Q: The target is a DUF937 domain-containing protein from Burkholderiales, with this sequence: MNIADLLKQYADSPTDTQADFDAVAKAVPPSVLGDGIADAMRSDKTPPFANMVGSLFGGSDPQQRAGLLSQLIRAAGPAILSSIGGGALGRIVQGLQAKDGAGQPEVSPADAAQVTPDELKEISATAEKQDPGIFDKIGAYYAQHPEVVKVLGGAALAIALGRMANRTPR
The starting binder, which serves as the first template, is: PSFFERLRARMRRYARRIYRLVRRVYRLVRARYRSPEIDRRFRELERLVRTGENPGEALAAAPTLFEALAAQLLELERNQ

Folding the sequences together gives this model.
Amino acid sequence: MNIADLLKQYADSPTDTQADFDAVAKAVPPSVLGDGIADAMRSDKTPPFANMVGSLFGGSDPQQRAGLLSQLIRAAGPAILSSIGGGALGRIVQGLQAKDGAGQPEVSPADAAQVTPDELKEISATAEKQDPGIFDKIGAYYAQHPEVVKVLGGAALAIALGRMANRTPR
Amino acid sequence: PSFFERLRARMRRYARRIYRLVRRVYRLVRARYRSPEIDRRFRELERLVRTGENPGEALAAAPTLFEALAAQLLELERNQ
Repeated sequence: MNIADLLKQYADSPTDTQADFDAVAKAVPPSVLGDGIADAMRSDKTPPFANMVGSLFGGSDPQQRAGLLSQLIRAAGPAILSSIGGGALGRIVQGLQAKDGAGQPEVSPADAAQVTPDELKEISATAEKQDPGIFDKIGAYYAQHPEVVKVLGGAALAIALGRMANRTPR
Repeated sequence: PSFFERLRARMRRYARRIYRLVRRVYRLVRARYRSPEIDRRFRELERLVRTGENPGEALAAAPTLFEALAAQLLELERNQ
């Protein structure tokens, strides 16, 4: 058998991880889906966390982008102040500090729309370093939006699907 | 069997089928070229498929390993 035949057999392999993910995501509690998403973000077989956050942000609507960014700012905590510049993210963080400090940081959809991919990558890396629980928090957040999760790609969906399938009772 | 038992079985079948394709290319490459890193990745894939405990991990790992092996085999064919 030559290499061209092997490549064709691989390309024609019948795996439908997206359809299986869709069916399982509808059938499990949101907590189980969130655990699967978090496991996909932790895996050494998926892209780096910051890249996966970039994909989620890009596939999200304005409200979801704001929510994701708010989670990342909270996880990064004070450490973000030493790593942000004067761009849109820096202005957002400064604006949140100028507001009453009672409650959790909340980013508006309009402000989130101005954040650049580089700024998002930086805050994602900071959040990951400062709060390893961020994987579970983002997992729980996007468990409410499983259609967006599919932008993470086949490896991520396979990891999530495997975890969801293994966590169900007999 | 339950919905989830059928799903796990389907995922294991997917993983076994892809593993067999990866193994065929791995044998072709290994006959001409040895890479300890590729050997480690192949052994890990083989372990994942054999145990059946984490079919999602096998399905995540196999495409990039297959692509690496296919690229190496094409390079060996070009240099003949």
Structures and outcomes here are computed, not measured: each binding change reflects how a structure prediction model rates that variant's interface. Step 1 is Y14H/V25A, two substitutions on the binder's helix 1. What do the old residues do, and what follows?

A: In the template, the binder's Tyr14 lies against the target's Pro14 and Thr15, in a loop, while Val25 rests on Leu6. Predicted binding is improved, so both substitutions are carried forward. His14 keeps only Thr15, Ala25 just grazes Leu6, and the binder's Phe66 now reaches Leu6 as well. Perhaps the smaller Ala25 leaves room for that aromatic contact, but the pair can't be separated.

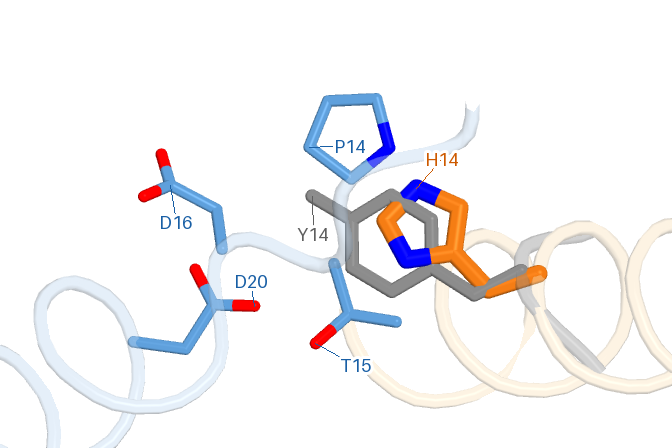
Close-up of Y14H, with the old side chain gray, the new one orange, and the target's Pro14, Thr15, Asp16 and Asp20 blue. Throughout, dashed lines are the polar contacts of just the one model drawn; some don't hold up in repeat predictions, and the text doesn't count them.

Q: Step 2 is E5N/G56A. Where do these two sit?

A: Glu5, on helix 1, has no lasting contact with the target. Gly56, at helix 3, lightly touches the target's Ala158, Ile159 and Gly162. The predicted effect is strongly negative, and the template stays as it was. Ala56 now presses on Ile159, while Glu57 loses its packing against Lys45 and Glu77 its contact with Ile3. One inference is that even a methyl group is too much at position 56, though E5N came along with it.

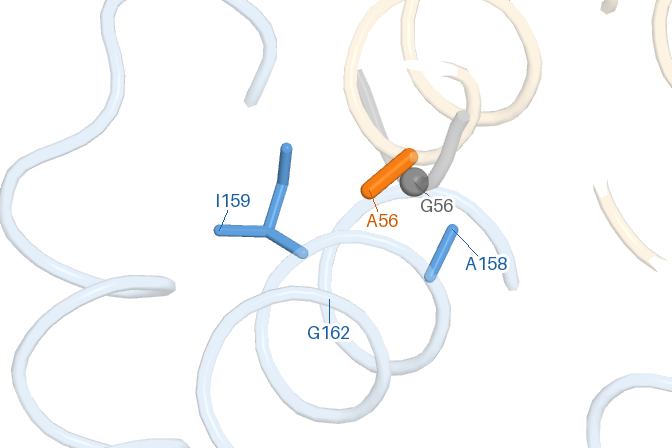
Close-up of G56A beside the target's Ala158, Ile159 and Gly162.

Q: Step 3 is H14S/R24E, which returns to position 14 and reverses a charge on helix 1. What is at stake?

A: His14 touches Thr15. Arg24 lies on the target's Met1 and hydrogen-bonds to Gln9. With both replaced, the binder is predicted to bind more tightly, and this pair joins the template. Ser14 makes no steady contact, Glu24 settles on Leu6, and the binder's Glu67 gains a hydrogen bond to Tyr10. That new bond may help, but the contacts don't show which substitution matters.

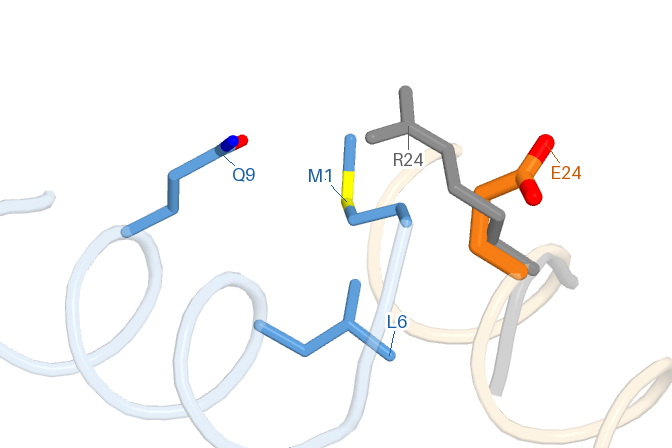
Close-up of R24E near the target's Met1, Leu6 and Gln9.

Q: Step 4 is M11H/E57R. What do Met11 and Glu57 contribute?

A: Met11, on helix 1, sits on the target's Leu161. Glu57, on helix 3, forms a salt bridge with Lys45 and lies on Ile159, but has the like-charged Asp44 close by. Predicted binding is greatly reduced, and the pair is dropped. Arg57 pairs with Asp44 and now crowds Lys45 instead, while His11 stays on Leu161 and hydrogen-bonds to Asp20. Placing a more polar side chain on Leu161 may be part of the cost; the contacts alone don't account for so large a drop.

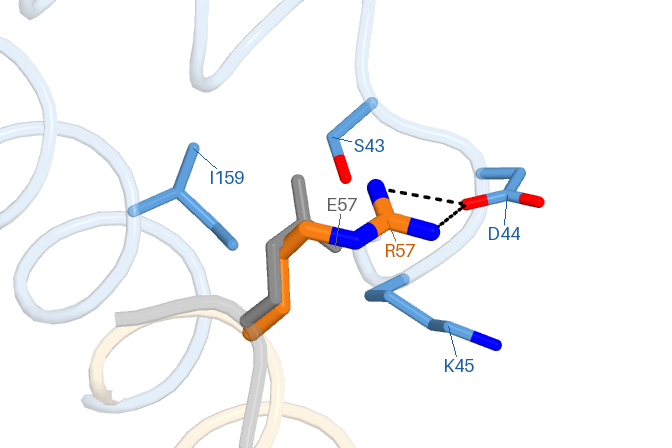
Close-up of E57R among the target's Ser43, Asp44, Lys45 and Ile159.

Q: Step 5 is L7I/A60L, one apolar swap on each helix. What are the old contacts?

A: Leu7 lies against the target's Asp20 and Ala165, and Ala60 fits against Ala155 and Ile159. The pair is predicted to bind far more weakly, so the template doesn't change. Ile7 shifts to Val24. Leu60 holds Ile159 but trades Ala155 for Lys45, and Glu57 loses its salt bridge with Lys45. The bulk of Leu60 may be what disturbs that neighbor, although L7I could also contribute.

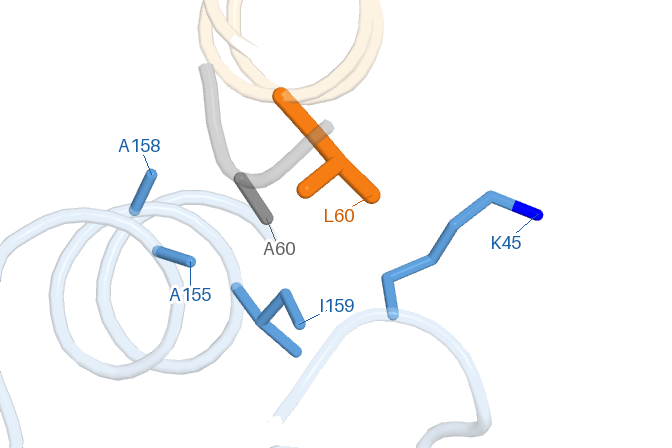
Close-up of A60L against the target's Lys45, Ala155, Ala158 and Ile159.

Q: Step 6 is L21R alone, on helix 1. What does Leu21 touch?

A: It covers the target's Gln9 and Tyr10. Predicted binding is reduced, and Leu21 stays. Arg21 keeps Gln9 but gives up Tyr10, and Glu67's hydrogen bond to Tyr10 disappears too. A charged side chain is probably a poorer partner than leucine for the aromatic face of Tyr10.

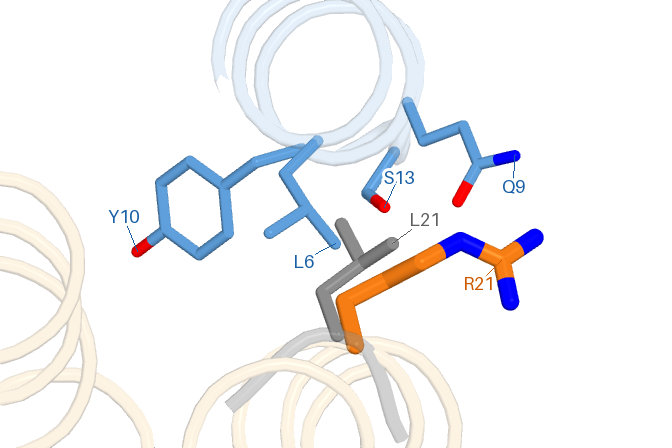
Close-up of L21R near the target's Leu6, Gln9, Tyr10 and Ser13.

Q: Step 7 is P63I, a single substitution on helix 3. What does Pro63 do?

A: Very little: it only brushes the target's Tyr10. The predicted effect is positive, and Ile63 enters the template. It rests on Gly154 and Ala155, while on helix 1 Phe4 picks up Val24 and Thr168, and Leu7 exchanges Ala165 for Leu161. The likely gain is a larger apolar side chain meeting a small, apolar patch of the target.

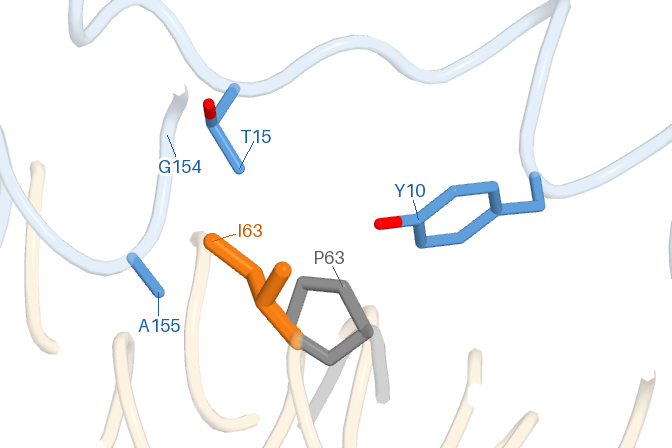
Close-up of P63I beside the target's Tyr10, Thr15, Gly154 and Ala155.

Q: Step 8 is F3L/L28E, near opposite ends of helix 1. What do they replace?

A: Phe3 packs against the target's Val24, and Leu28 against Asn2. Predicted binding is essentially unchanged, and the template is kept. Leu3 makes only light contact with Val24 and Ala27, Glu28 hardly meets Met1, and Phe4 loses Thr168. Both old contacts may contribute little, unless one change offsets the other.

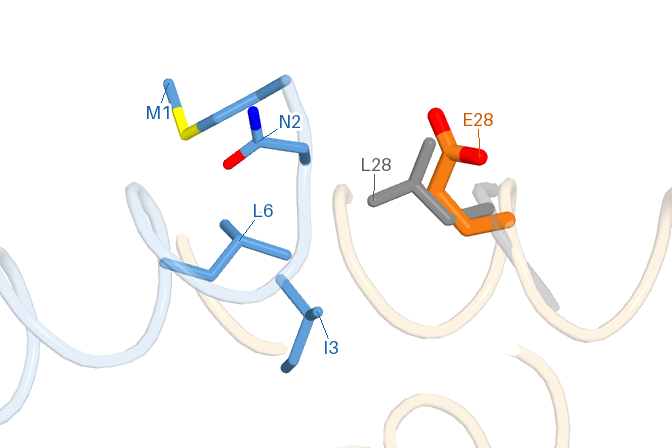
Close-up of L28E near the target's Met1, Asn2, Ile3 and Leu6.

Q: Step 9 is E24D, which shortens the acid brought in at step 3. Does length matter there?

A: Glu24 lies on the target's Leu6, and so does Asp24. Predicted binding holds level, and the template keeps Glu24. The charge and the main contact both survive, which fits the lack of change.

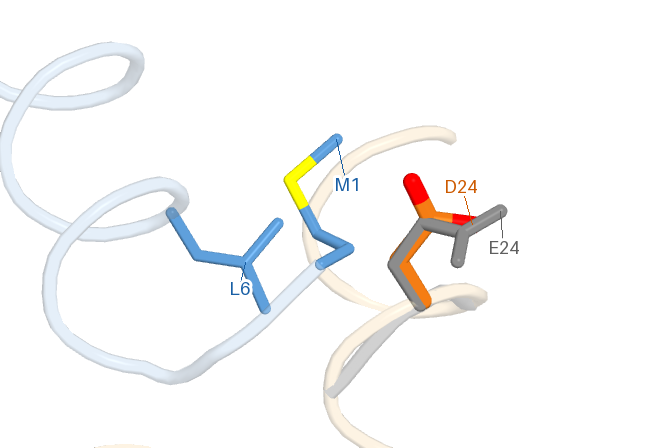
Close-up of E24D beside the target's Met1 and Leu6.

Q: Step 10 is A25G, trimming position 25 further. What is there to lose?

A: Only a faint touch on the target's Leu6, which Gly25 retains. The model sees no real difference in binding, and Ala25 stays. Nearby, Glu24 moves from Leu6 to Met1, and Glu67 lets go of Tyr10. Since those losses cost nothing visible, neither contact looks decisive by itself.

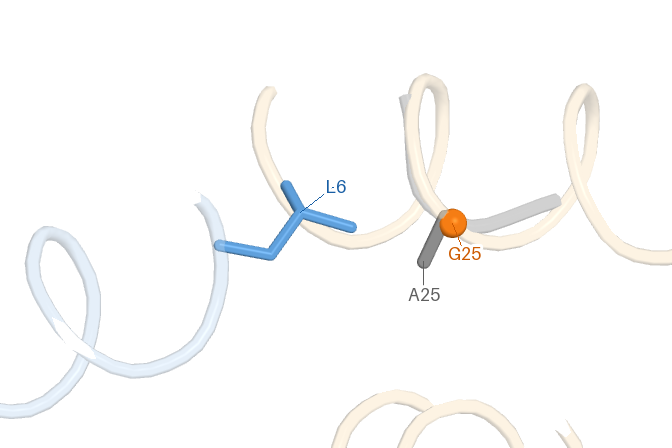
Close-up of A25G next to the target's Leu6.

Q: Step 11 is F4W/L59R, a larger aromatic on helix 1 and a charge on helix 3. What do Phe4 and Leu59 hold?

A: Phe4 packs on the target's Val24, Ala165 and Thr168; Leu59 sits on Thr15 and Ala158. The pair is predicted to bind much more weakly and is not kept. Trp4 swaps Thr168 for Val28, and Arg59 keeps both old contacts while adding a hydrogen bond to Thr17. On contacts alone this looks no poorer, so the cause may be the charge of Arg59 set against apolar Ala158.

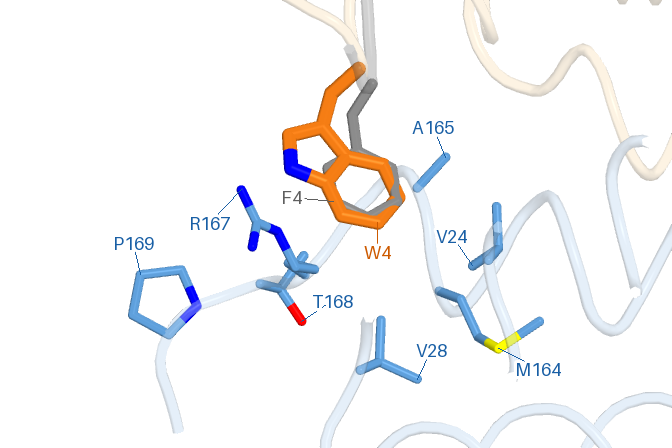
Close-up of F4W among the target's Val24, Val28, Met164, Ala165, Arg167, Thr168 and Pro169.

Q: Step 12 is L28M/T64S, two mild swaps. What do they alter?

A: Leu28 rests on the target's Asn2, and Thr64, on helix 3, skims Lys45 and Ala155. Predicted binding is unchanged, and so is the template. Met28 reaches Ile3 as well as Asn2, and Ser64 keeps only a light touch on Lys45. Similar side chains in lightly used places would be expected to matter little.

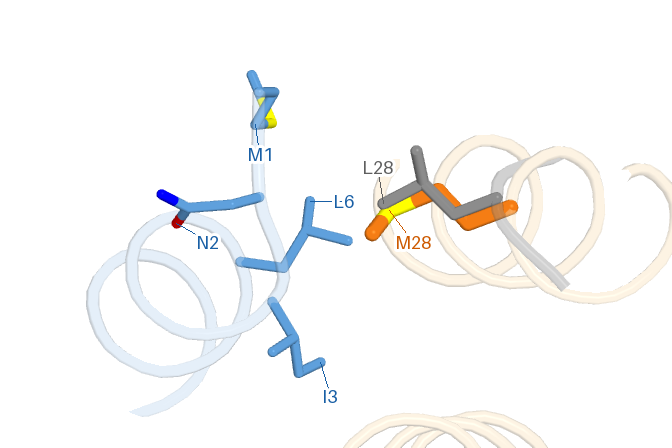
Close-up of L28M near the target's Met1, Asn2, Ile3 and Leu6.

Q: Step 13 is A60S/L74I, both on helix 3. What are the starting contacts?

A: Ala60 lies on the target's Ala155 and Ile159, and Leu74 on Ile3 and Leu7. Predicted binding is reduced, and both old residues remain. Ser60 keeps its packing and its side chain hydrogen-bonds to the backbone of Lys45 and Ala155, while Ile74 makes only slight contact with Ile3 and Leu7. The weaker apolar contact at 74 may outweigh the new bonds, though the two effects aren't separated.

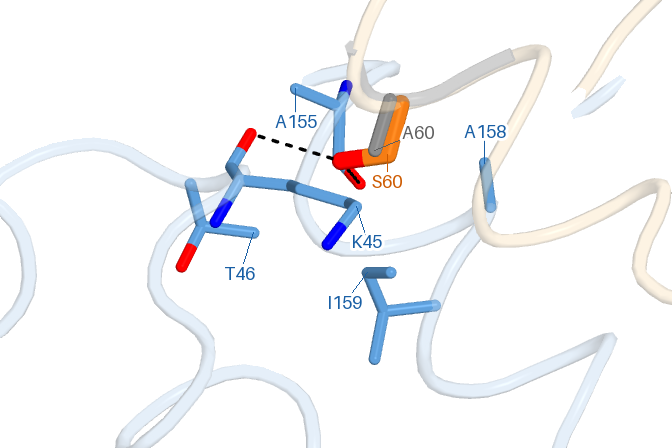
Close-up of A60S beside the target's Lys45, Thr46, Ala155, Ala158 and Ile159.

Q: Step 14 is R17E/L28Q, on helix 1. What does Arg17 do?

A: It lies on the target's Ser13, and its side chain hydrogen-bonds to the backbone of Pro14; Leu28 covers Asn2. Predicted binding stays about the same, and the template stands. Glu17 packs on Pro14 without the hydrogen bond, and Gln28's side chain bonds to the backbone of Met1. One hydrogen bond lost and another gained may roughly balance.

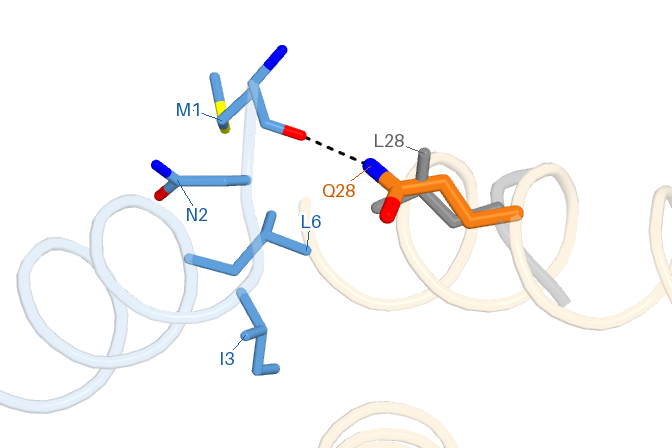
Close-up of L28Q near the target's Met1, Asn2, Ile3 and Leu6.

Q: Step 15 is L7T/M11F, neighbors along helix 1. What do they share?

A: Both sit on the target's Leu161, and Leu7 also meets Asp20. The predicted effect is strongly negative, and the pair is discarded. Phe11 spreads over Thr17, Ala158 and Leu161, but Thr7 only grazes Asp20. Losing leucine's apolar surface at position 7 is a plausible cause; the bulk of Phe11 could be another.

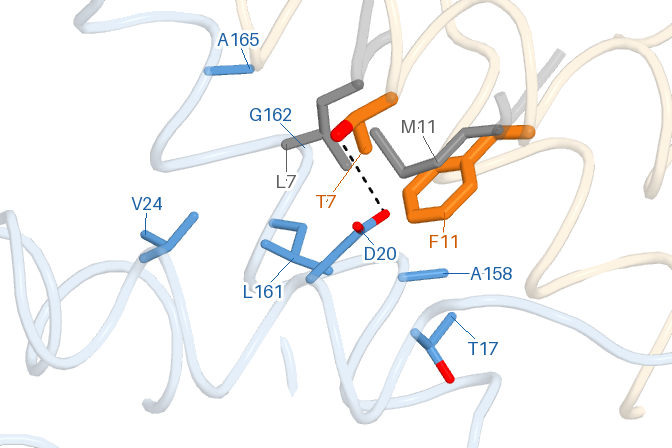
Close-up of M11F/L7T among the target's Thr17, Asp20, Val24, Ala158, Leu161, Gly162 and Ala165.

Q: Step 16 is F4Y/I63W. What do these positions hold now?

A: Phe4 contacts the target's Val24, Ala165 and Thr168, and Ile63 contacts Gly154 and Ala155. This pair is predicted to bind more weakly, leaving the template intact. Tyr4 loses Thr168, whereas Trp63 adds Tyr10, Thr17 and Ala158. More contacts don't bring a better prediction here; tyrosine's polar hydroxyl in an apolar setting may be one reason.

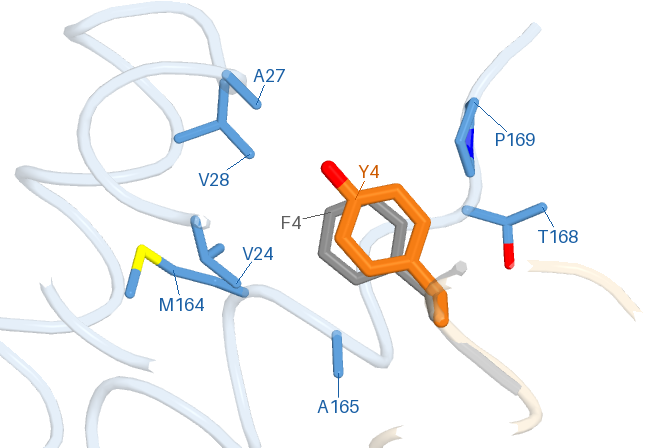
Close-up of F4Y beside the target's Val24, Ala27, Val28, Met164, Ala165, Thr168 and Pro169.

Q: Step 17 is R10M alone, on helix 1. What is Arg10's role?

A: It forms a salt bridge with the target's Asp20. Predicted binding is reduced, and Arg10 stays. Met10 still lies on Asp20 but can't answer its charge, which is the likely reason.

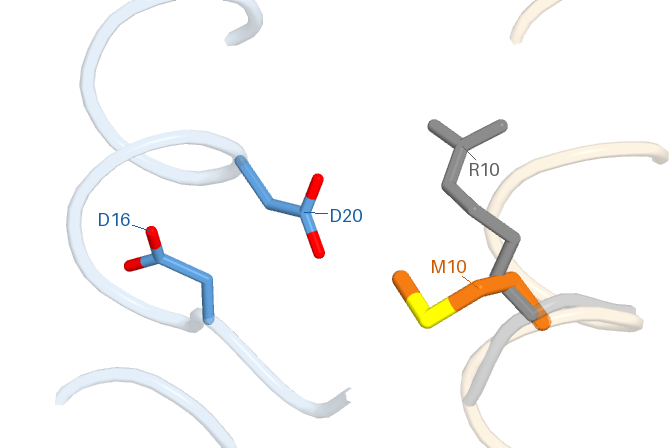
Close-up of R10M near the target's Asp16 and Asp20.

Q: Which design is the best overall?

A: It is the template left by step 7, carrying Y14S, R24E, V25A and P63I relative to the start, and it is predicted to bind far more tightly than the starting binder. Its sequence is: PSFFERLRARMRRSARRIYRLVREAYRLVRARYRSPEIDRRFRELERLVRTGENPGEALAAAITLFEALAAQLLELERNQ

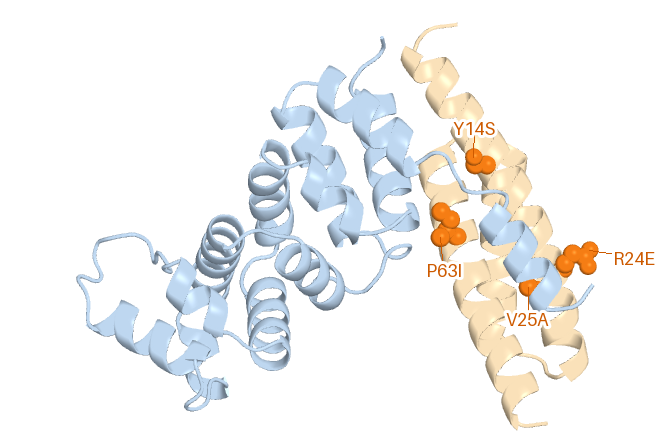
The whole final complex, with the target pale blue, the binder pale orange, and the side chains that differ from the start as orange spheres.

Q: What, then, does this target want from a binder?

A: The predictions favor two helices that present mostly apolar side chains, with a few well-placed charges. The clearest lessons come from single substitutions. Position 10 wants a positive charge facing Asp20. Position 21 wants an apolar side chain over Gln9 and Tyr10, not arginine. Position 63 gains from isoleucine in place of proline, against Gly154 and Ala155.

Other lessons rest on paired changes and are less certain. Phe4, Leu7 and Met11 form an apolar stretch facing Val24, Ala165 and Leu161, and every pair that altered one of them was predicted to be worse. On helix 3, the same is true of Gly56, Glu57 beside Lys45, Leu59, Ala60 and Leu74. Keeping these residues is the safer choice, as is avoiding added bulk at 56 and 60 or a charge at 59.

Some positions look forgiving. Position 24 accepts either acid, and 25 accepts alanine or glycine. Position 28 takes glutamate, methionine or glutamine without a clear change, though always alongside another substitution. A final caution is to avoid judging a variant by its number of contacts, since several that gained them were still predicted to bind more weakly.